# Refining an antibody against a flagella cluster protein

The target is a flagella cluster protein, possibly only one domain of the full protein. Its binding site spans a short helix, strands and loops, and mixes acidic, basic and hydrophobic side chains.

Target sequence: METLGDGDGPIDVHDYRHGLKLLKETRETSHWANKRGYACPACGKPFEQLFISEKTDNTFTPSSVTPFCIRHEPDRILMFRH

The binder is an antibody Fv, made of heavy and light variable domains.

Starting design: VH: QVQLVQSGAEVKKPGSSVKVSCKASGYTFTGYEMHWVRQAPGQGLEWIGYIYLKHGYTEYNQKFKDKATITADESTNTAYMELSSLRSEDTAVYYCARESYSDSYWGQGTLVTVSS VL: DIQMTQSPSTLSASVGDRVTITCSASSSILAVHWYQQKPGKAPKLLIYTTDNLASGVPARFSGSGSGTEFTLTISSLQPDDFATYYCHQDFTPHSTFGQGTKVEVK

Predicted structure:
Amino acid sequence: METLGDGDGPIDVHDYRHGLKLLKETRETSHWANKRGYACPACGKPFEQLFISEKTDNTFTPSSVTPFCIRHEPDRILMFRH
Amino acid sequence: QVQLVQSGAEVKKPGSSVKVSCKASGYTFTGYEMHWVRQAPGQGLEWIGYIYLKHGYTEYNQKFKDKATITADESTNTAYMELSSLRSEDTAVYYCARESYSDSYWGQGTLVTVSS
Amino acid sequence: DIQMTQSPSTLSASVGDRVTITCSASSSILAVHWYQQKPGKAPKLLIYTTDNLASGVPARFSGSGSGTEFTLTISSLQPDDFATYYCHQDFTPHSTFGQGTKVEVK
Repeated sequence: METLGDGDGPIDVHDYRHGLKLLKETRETSHWANKRGYACPACGKPFEQLFISEKTDNTFTPSSVTPFCIRHEPDRILMFRH
Repeated sequence: QVQLVQSGAEVKKPGSSVKVSCKASGYTFTGYEMHWVRQAPGQGLEWIGYIYLKHGYTEYNQKFKDKATITADESTNTAYMELSSLRSEDTAVYYCARESYSDSYWGQGTLVTVSS
Repeated sequence: DIQMTQSPSTLSASVGDRVTITCSASSSILAVHWYQQKPGKAPKLLIYTTDNLASGVPARFSGSGSGTEFTLTISSLQPDDFATYYCHQDFTPHSTFGQGTKVEVK
């Protein structure tokens, strides 16, 4: 099972583009489905969706008790929904 | 604007091979999957496989693993699909299609006819 | 691999009818896309990710569903809508199409 990313550096989703399906995109955000079962870099478990945002403020409405993980990079956040 | 232009129709004998091309323009060729889909006369759409050039990945429908070989040439922005050991059942229109999100981009199709 | 099964295979309808096509997946999938195809032409995307209209697609088309069951609806069939319709998924490494539904003149 492959982990998304390769360590401490920012994650380049284009290195994983063959295993991520774009679901929605705006100027500053994108949502991706996990086609290949990549492991979350934060918890090591497979994630279902990845949200990436360059926005300063982000609002999340929980729809389940399933945990999510947040990775904070210099210019954006990545949120992994499990 | 995105365009996918395929090579012309082919008539082939059983046992031979054919290589269909798909020339892409209007986008960064290596940044998207290029898929191949076939449609036999009067039949539905059947996914064959794709290539993603950034890391050289290919993926194939199990049915076509020993039939089709998908390649591409970055210098000409052209994807290729080669079909080997052709049989009459391989007679179909073959489409290239770029992966899409809110729009789809398909080539015009290439008819491959396999007959004695 | 995910098998996609459409129902019905063929549908006879008149202009003005409400048309419903269903797509069943062999296991739970995130979403489906719907394509329209006319003879001699490449497929045209109508609906992406279950319920989003593609650019230039009339509002009479809509999609819904989740899990294993998905639906394409044409609220009032127009002459231009006689065609074959395919559901499609590409949320797993192996993309799959349904077998198609032909909508023809009654």

None of these antibodies was made or assayed, so every structure and binding outcome is a computed prediction. Numbering runs sequentially along each chain. Antibody residues are marked heavy or light, and all others belong to the target.

At the start, heavy CDR-H2 faces the target's D12–H18 stretch, CDR-H3 follows K21–E25, and light CDR-L3 meets K21, L23, K35 and R36. Each trial modifies the best design so far, called the incumbent.

## Trial 1: heavy Y52N + light T92D

Heavy Y52 hydrogen-bonds to the target's H14 backbone and rests against R17 and H18, while light T92 only grazes K35. With both replaced, predicted affinity falls sharply, and the incumbent stays. No reliable complex emerges. Asparagine is probably too small to stand in for the ring, although the added light-chain charge may also contribute.

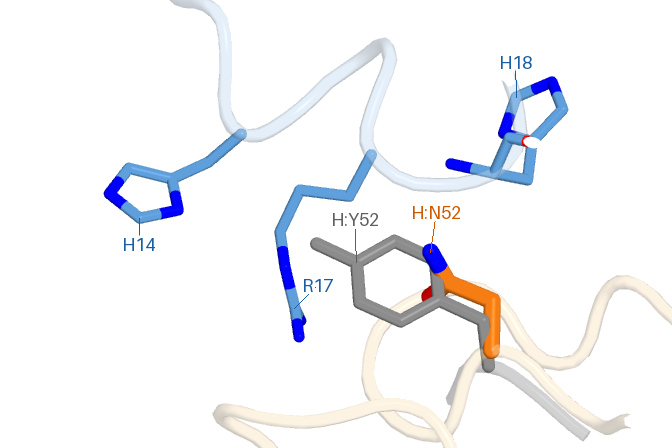
Heavy Y52N beside target H14, R17 and H18, with the old side chain gray, the new one orange and target residues blue. The close-ups each come from a single predicted structure, whose polar contacts are dashed; only those that persist from model to model count as bonds in the text.

## Trial 2: heavy Y101D + light F91Y

Heavy Y101 lies along target L22, L23 and K24 and hydrogen-bonds to the E25 backbone. Light F91 contacts K21 and L23. Predicted affinity falls steeply, and the pair is dropped. The antibody's placement becomes uncertain, plausibly because both replacements bring polar groups to a leucine-rich patch, where burying a carboxylate would be especially costly.

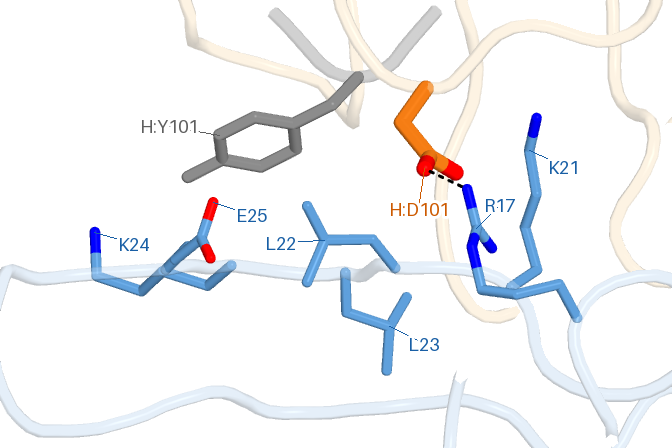
Heavy Y101D with target R17 and K21–E25.

## Trial 3: heavy K54Y + light A31G

Heavy K54 forms salt bridges with target D12 and D15 and leans on H14. Light A31 has no lasting target contact. Predicted affinity rises, and this variant becomes the incumbent.

Heavy Y54 hydrogen-bonds to D12 and still covers H14, heavy Y52 gains a hydrogen bond to H14 itself, and light G31 remains out of contact. Exposed salt bridges often contribute little because water competes for the charges, which may explain why these are expendable. An indirect benefit from the glycine remains possible.

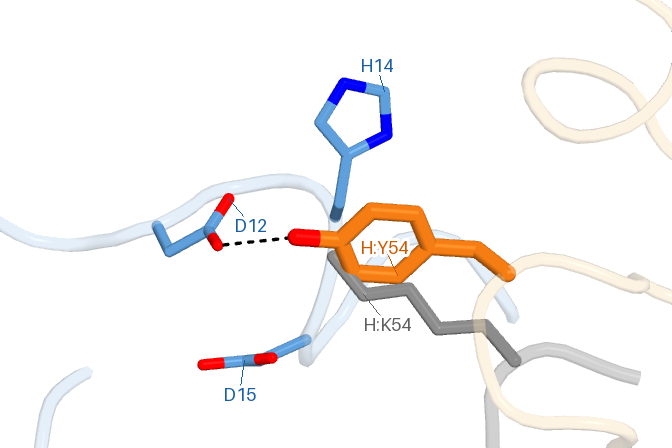
Heavy K54Y with target D12, H14 and D15.

## Trial 4: heavy S100N + light D90N

Both original residues engage target K21, heavy S100 through a backbone hydrogen bond and light D90 through a salt bridge. The pair makes predicted affinity fall and is discarded.

Light N90 still touches K21 but lacks the charge to pair with it. Heavy N100 merely brushes K21 and L22, and the salt bridge from heavy E99 to R17 disappears. Any of these losses could contribute.

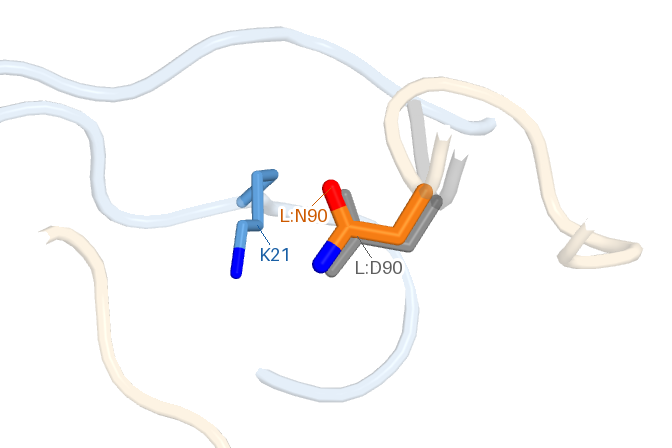
Light D90N with target K21.

## Trial 5: heavy Y52R + heavy Y101M

Heavy Y52 holds target H14 and R17, while heavy Y101 spans L22–E25. A large fall in predicted affinity follows, leaving the incumbent in place. The bound arrangement cannot be modelled reliably. Arginine may be repelled by R17, and methionine, though hydrophobic, lacks tyrosine's flat ring and hydroxyl.

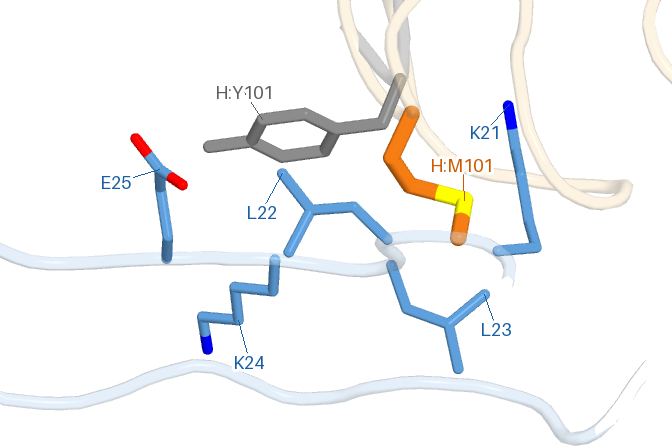
Heavy Y101M, laid onto the earlier design's pose, with target K21–E25.

## Trial 6: heavy Y54R + light D90E

Heavy Y54 hydrogen-bonds to target D12 and covers H14, and light D90 pairs with K21. Predicted affinity falls, so neither replacement is kept.

Heavy R54 bridges to D12 and D15, light E90 retains the K21 salt bridge, and heavy H55 gains a hydrogen bond to the D15 backbone. However, the links from heavy Y52 to H14, heavy E99 to R17 and heavy S100 to K21 all break. The new side chains may satisfy their partners at the expense of the wider fit.

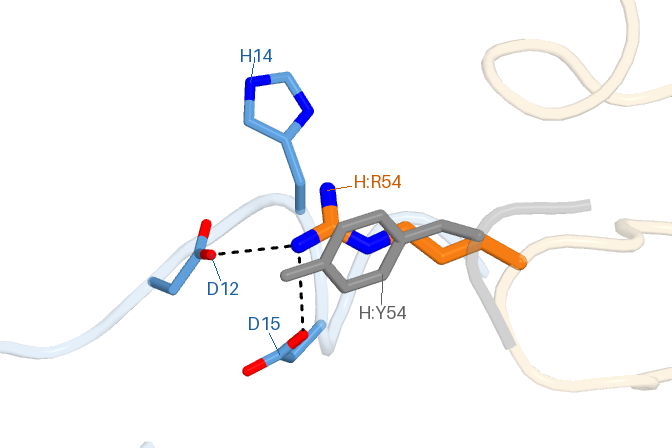
Heavy Y54R with target D12, H14 and D15.

## Trial 7: heavy Y50W + heavy H55K

In the incumbent, heavy Y50 hydrogen-bonds to the target's H18 backbone, and heavy H55 touches and hydrogen-bonds to D15. Here predicted affinity rises, and both replacements are carried forward.

Heavy W50 sets its broad ring against H18. Heavy K55 lies along H14 and D15 and forms salt bridges with D12 and D15. Nearby, heavy E33 switches its salt bridge from K35 to R17, heavy Y52 gains a hydrogen bond to R17, heavy Y57 trades one to R36 for one to the D15 backbone, and heavy Y54 releases D12. Position 55 seems better placed than 54 to present a positive charge, though the tryptophan may share the credit.

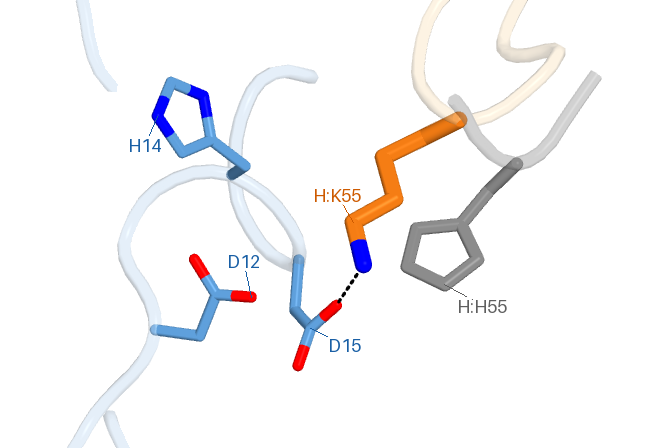
Heavy H55K with target D12, H14 and D15.

## Trial 8: heavy Y52Q + light T92Q

Heavy Y52 now touches and hydrogen-bonds to both target H14 and R17, whereas light T92 sits at the fringe of K35. Predicted affinity falls a long way, and the incumbent stands.

Light Q92 remains peripheral, and heavy Q52 keeps only a contact with R17. Heavy E33 loses its R17 salt bridge, and heavy K55 lets go of D12 and H14. The tyrosine ring therefore appears to support its neighbors' interactions as well as its own.

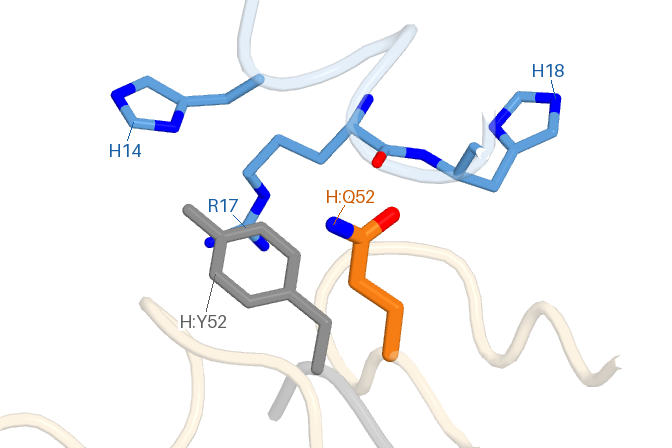
Heavy Y52Q with target H14, R17 and H18.

## Trial 9: heavy Y54E + heavy Y57L

Heavy Y54 rests on target H14. Heavy Y57 contacts D15 and H18 and hydrogen-bonds to the D15 backbone. The result is a rise in predicted affinity, giving a new incumbent.

Heavy E54 makes no persistent target contact, heavy L57 touches only H18, and heavy Y52 loses its hydrogen bond to R17. Heavy E59 gains contact with H18, perhaps because the smaller leucine leaves it room. Overall, the contacts do not explain the gain well.

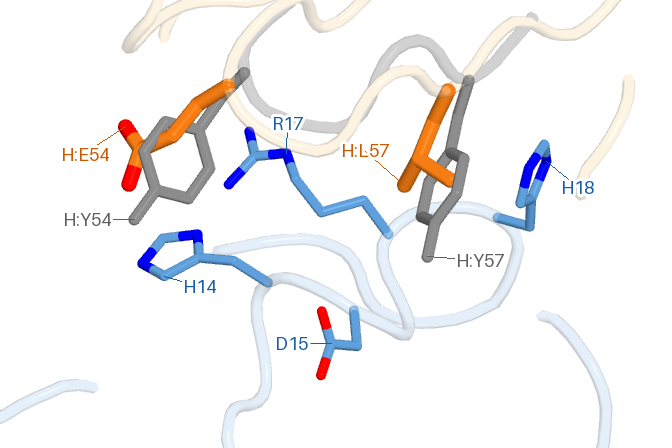
Heavy Y54E + heavy Y57L with target H14, D15, R17 and H18.

## Trial 10: heavy W50Y + heavy K55N

Heavy W50 lies against target R17 and H18, and heavy K55 pairs with D12 and D15 while touching H14. Predicted affinity falls markedly, and the variant is set aside.

Heavy Y50 recovers its hydrogen bond to the H18 backbone and heavy E33 its salt bridge to K35, but heavy E59 leaves H18. Short, neutral heavy N55 only skims H18. With glutamate at heavy 54, the loop now offers the target's aspartates no positive partner, a likely part of the cost.

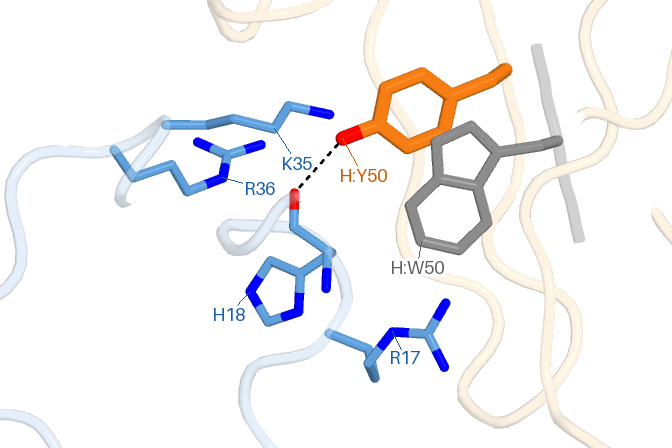
Heavy W50Y with target R17, H18, K35 and R36.

## Trial 11: heavy Y52I + heavy Y101S

Heavy Y52 hydrogen-bonds to target H14 and abuts R17, and heavy Y101 covers L22–E25. The fall in predicted affinity is large, and both tyrosines stay. No dependable binding geometry is found. Isoleucine offers bulk without a hydroxyl, and serine a hydroxyl without reach, suggesting that at least one of these sites needs both.

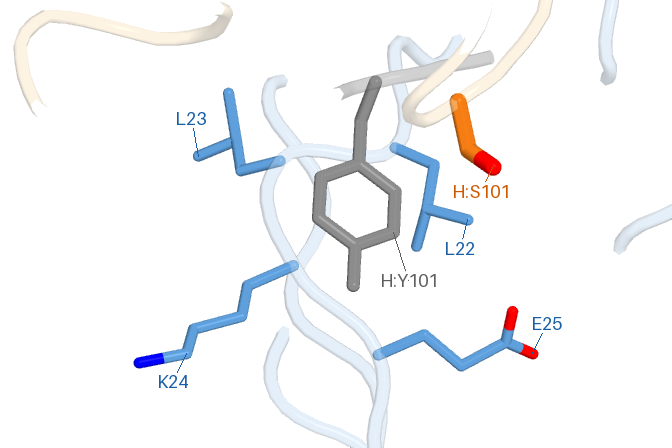
Heavy Y101S with target L22–E25.

## Trial 12: light D90L + light F91W

Light D90 neutralizes target K21, and light F91 fits against K21 and L23. Predicted affinity falls far below that of the incumbent, which is retained. The model gives no trustworthy placement. Leucine would leave the lysine's charge unpaired, and tryptophan may be too wide for the space phenylalanine fills.

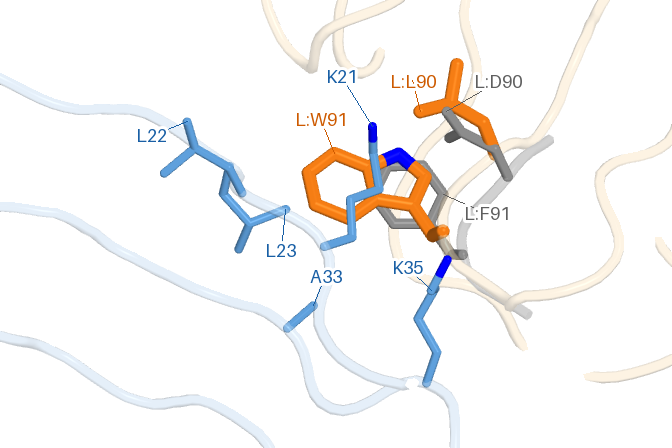
Light D90L + light F91W, laid onto the earlier design's pose, with target K21, L22, L23, A33 and K35.

## Trial 13: heavy L57R + heavy Y101D

Heavy L57 touches target H18, while heavy Y101 runs along L22–E25 and bonds to the E25 backbone. Predicted affinity falls heavily, so the incumbent continues. The complex is again poorly defined. Heavy Y101D has now given this result alongside different partners, making it the likelier cause and leaving the arginine's effect unknown.

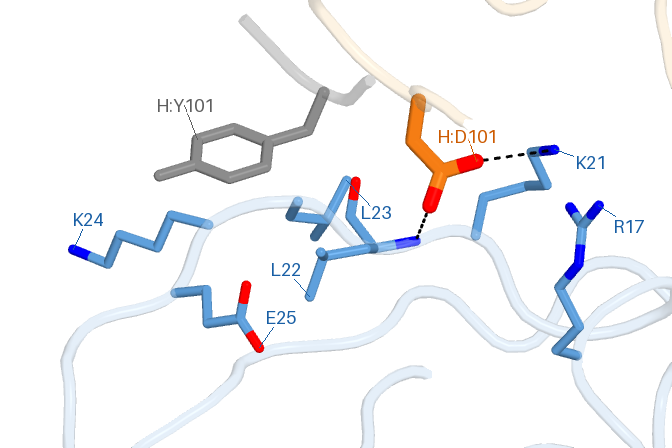
Heavy Y101D with target R17 and K21–E25.

## Trial 14: heavy K55H + heavy L57Y

Heavy K55 bridges to target D12 and D15, and heavy L57 meets H18. Restoring the starting residues makes predicted affinity fall, and the reversal is not adopted.

Heavy H55 and heavy Y57 hydrogen-bond to the H14 and D15 backbones, respectively. But the salt bridges vanish, heavy W50 parts from R17, and heavy E59 parts from H18. The new hydrogen bonds apparently cannot repay the lost charge pairing and packing.

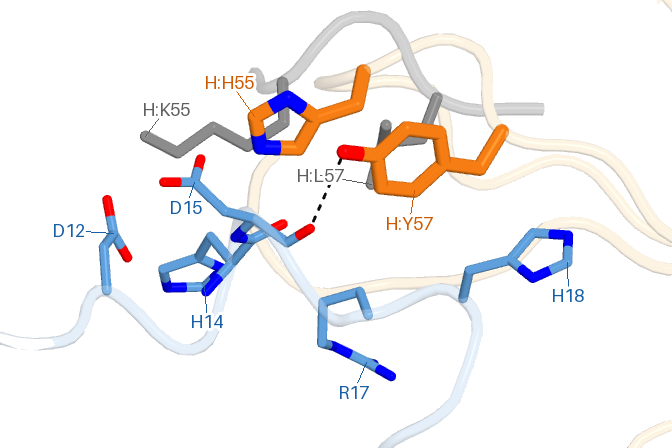
Heavy K55H + heavy L57Y with target D12, H14, D15, R17 and H18.

## Trial 15: light D90N + light P93L

Light D90 forms a salt bridge with target K21, and light P93 nestles against K35 and R36. Predicted affinity falls, and the incumbent is unchanged.

Light L93 keeps the proline's contacts, while light N90 touches K21 without a salt bridge. As in trial 4, the missing charge is a plausible cause, although leucine could also alter the loop's shape.

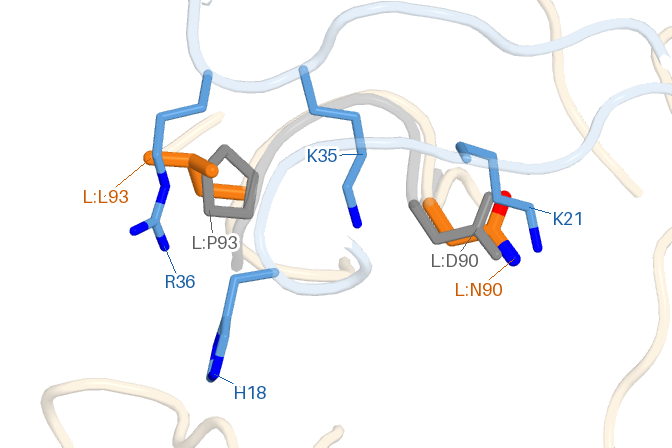
Light D90N + light P93L with target H18, K21, K35 and R36.

## Trial 16: light T92S + light P93G

Light T92 makes glancing contact with target K35, and light P93 sits against K35 and R36. Predicted affinity is essentially unchanged, so the incumbent remains.

Light S92 and light G93 both make only faint contact with K35, while light D90 gains a backbone hydrogen bond to it. Either the proline's contacts matter little or the new bond offsets their loss.

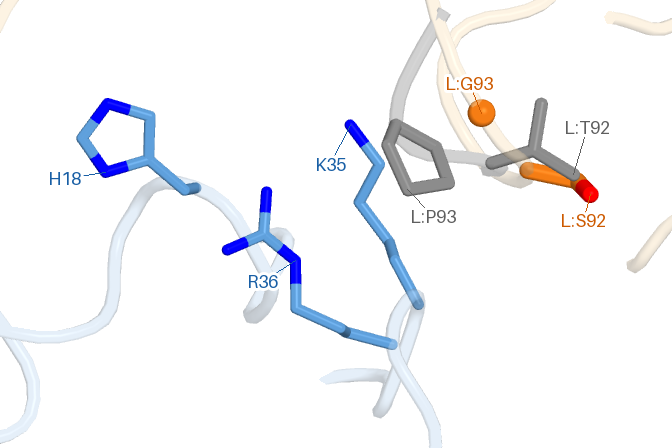
Light T92S + light P93G with target H18, K35 and R36.

## Trial 17: light L30I + light F91L

Light L30 and light F91 both contact target L23, and the phenylalanine also meets K21. With this pair, predicted affinity falls, and neither replacement is retained.

Light I30 touches Q49 instead, and light L91 reaches only K21. Both remain hydrophobic yet lose L23, suggesting that shape and reach matter here.

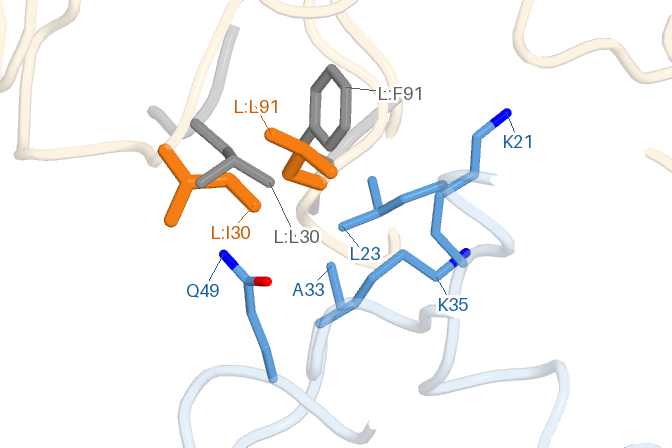
Light L30I + light F91L with target K21, L23, A33, K35 and Q49.

## The resulting design

The best design overall comes from trial 9. Relative to the start, it carries heavy Y50W + K54E + H55K + Y57L and light A31G. Its predicted affinity is far higher, and its interface is modelled with confidence.

Final design: VH: QVQLVQSGAEVKKPGSSVKVSCKASGYTFTGYEMHWVRQAPGQGLEWIGWIYLEKGLTEYNQKFKDKATITADESTNTAYMELSSLRSEDTAVYYCARESYSDSYWGQGTLVTVSS VL: DIQMTQSPSTLSASVGDRVTITCSASSSILGVHWYQQKPGKAPKLLIYTTDNLASGVPARFSGSGSGTEFTLTISSLQPDDFATYYCHQDFTPHSTFGQGTKVEVK

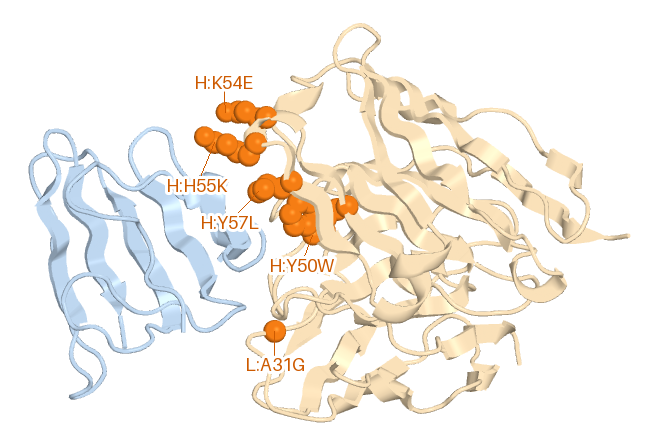
The final complex, with the target pale blue, the binder pale orange and side chains that differ from the start as orange spheres.

## What this target wants from a binder

Because replacements came in pairs, preferences at single positions are inferences. Around the target's helix, the predictions favor a positive charge at heavy 55 for D12 and D15, tyrosine at heavy 52 against H14 and R17, and tryptophan at heavy 50 over R17 and H18. Compact, hydrophobic heavy L57 also borders H18, while acidic heavy E33 and E59 pair with R17 and R36. Heavy 54 need not touch the target.

Along the strand, they favor tyrosine at heavy 101 across L22–E25, light L30 and light F91 against L23, and aspartate at light 90 opposite K21. Light 92 and 93 tolerate small residues.

The predictions argue against replacing heavy Y52 or Y101, removing the charge at heavy 55 or light 90, or reshaping the side chains that cover L23. They also caution against adding a salt bridge that unsettles the contacts around it.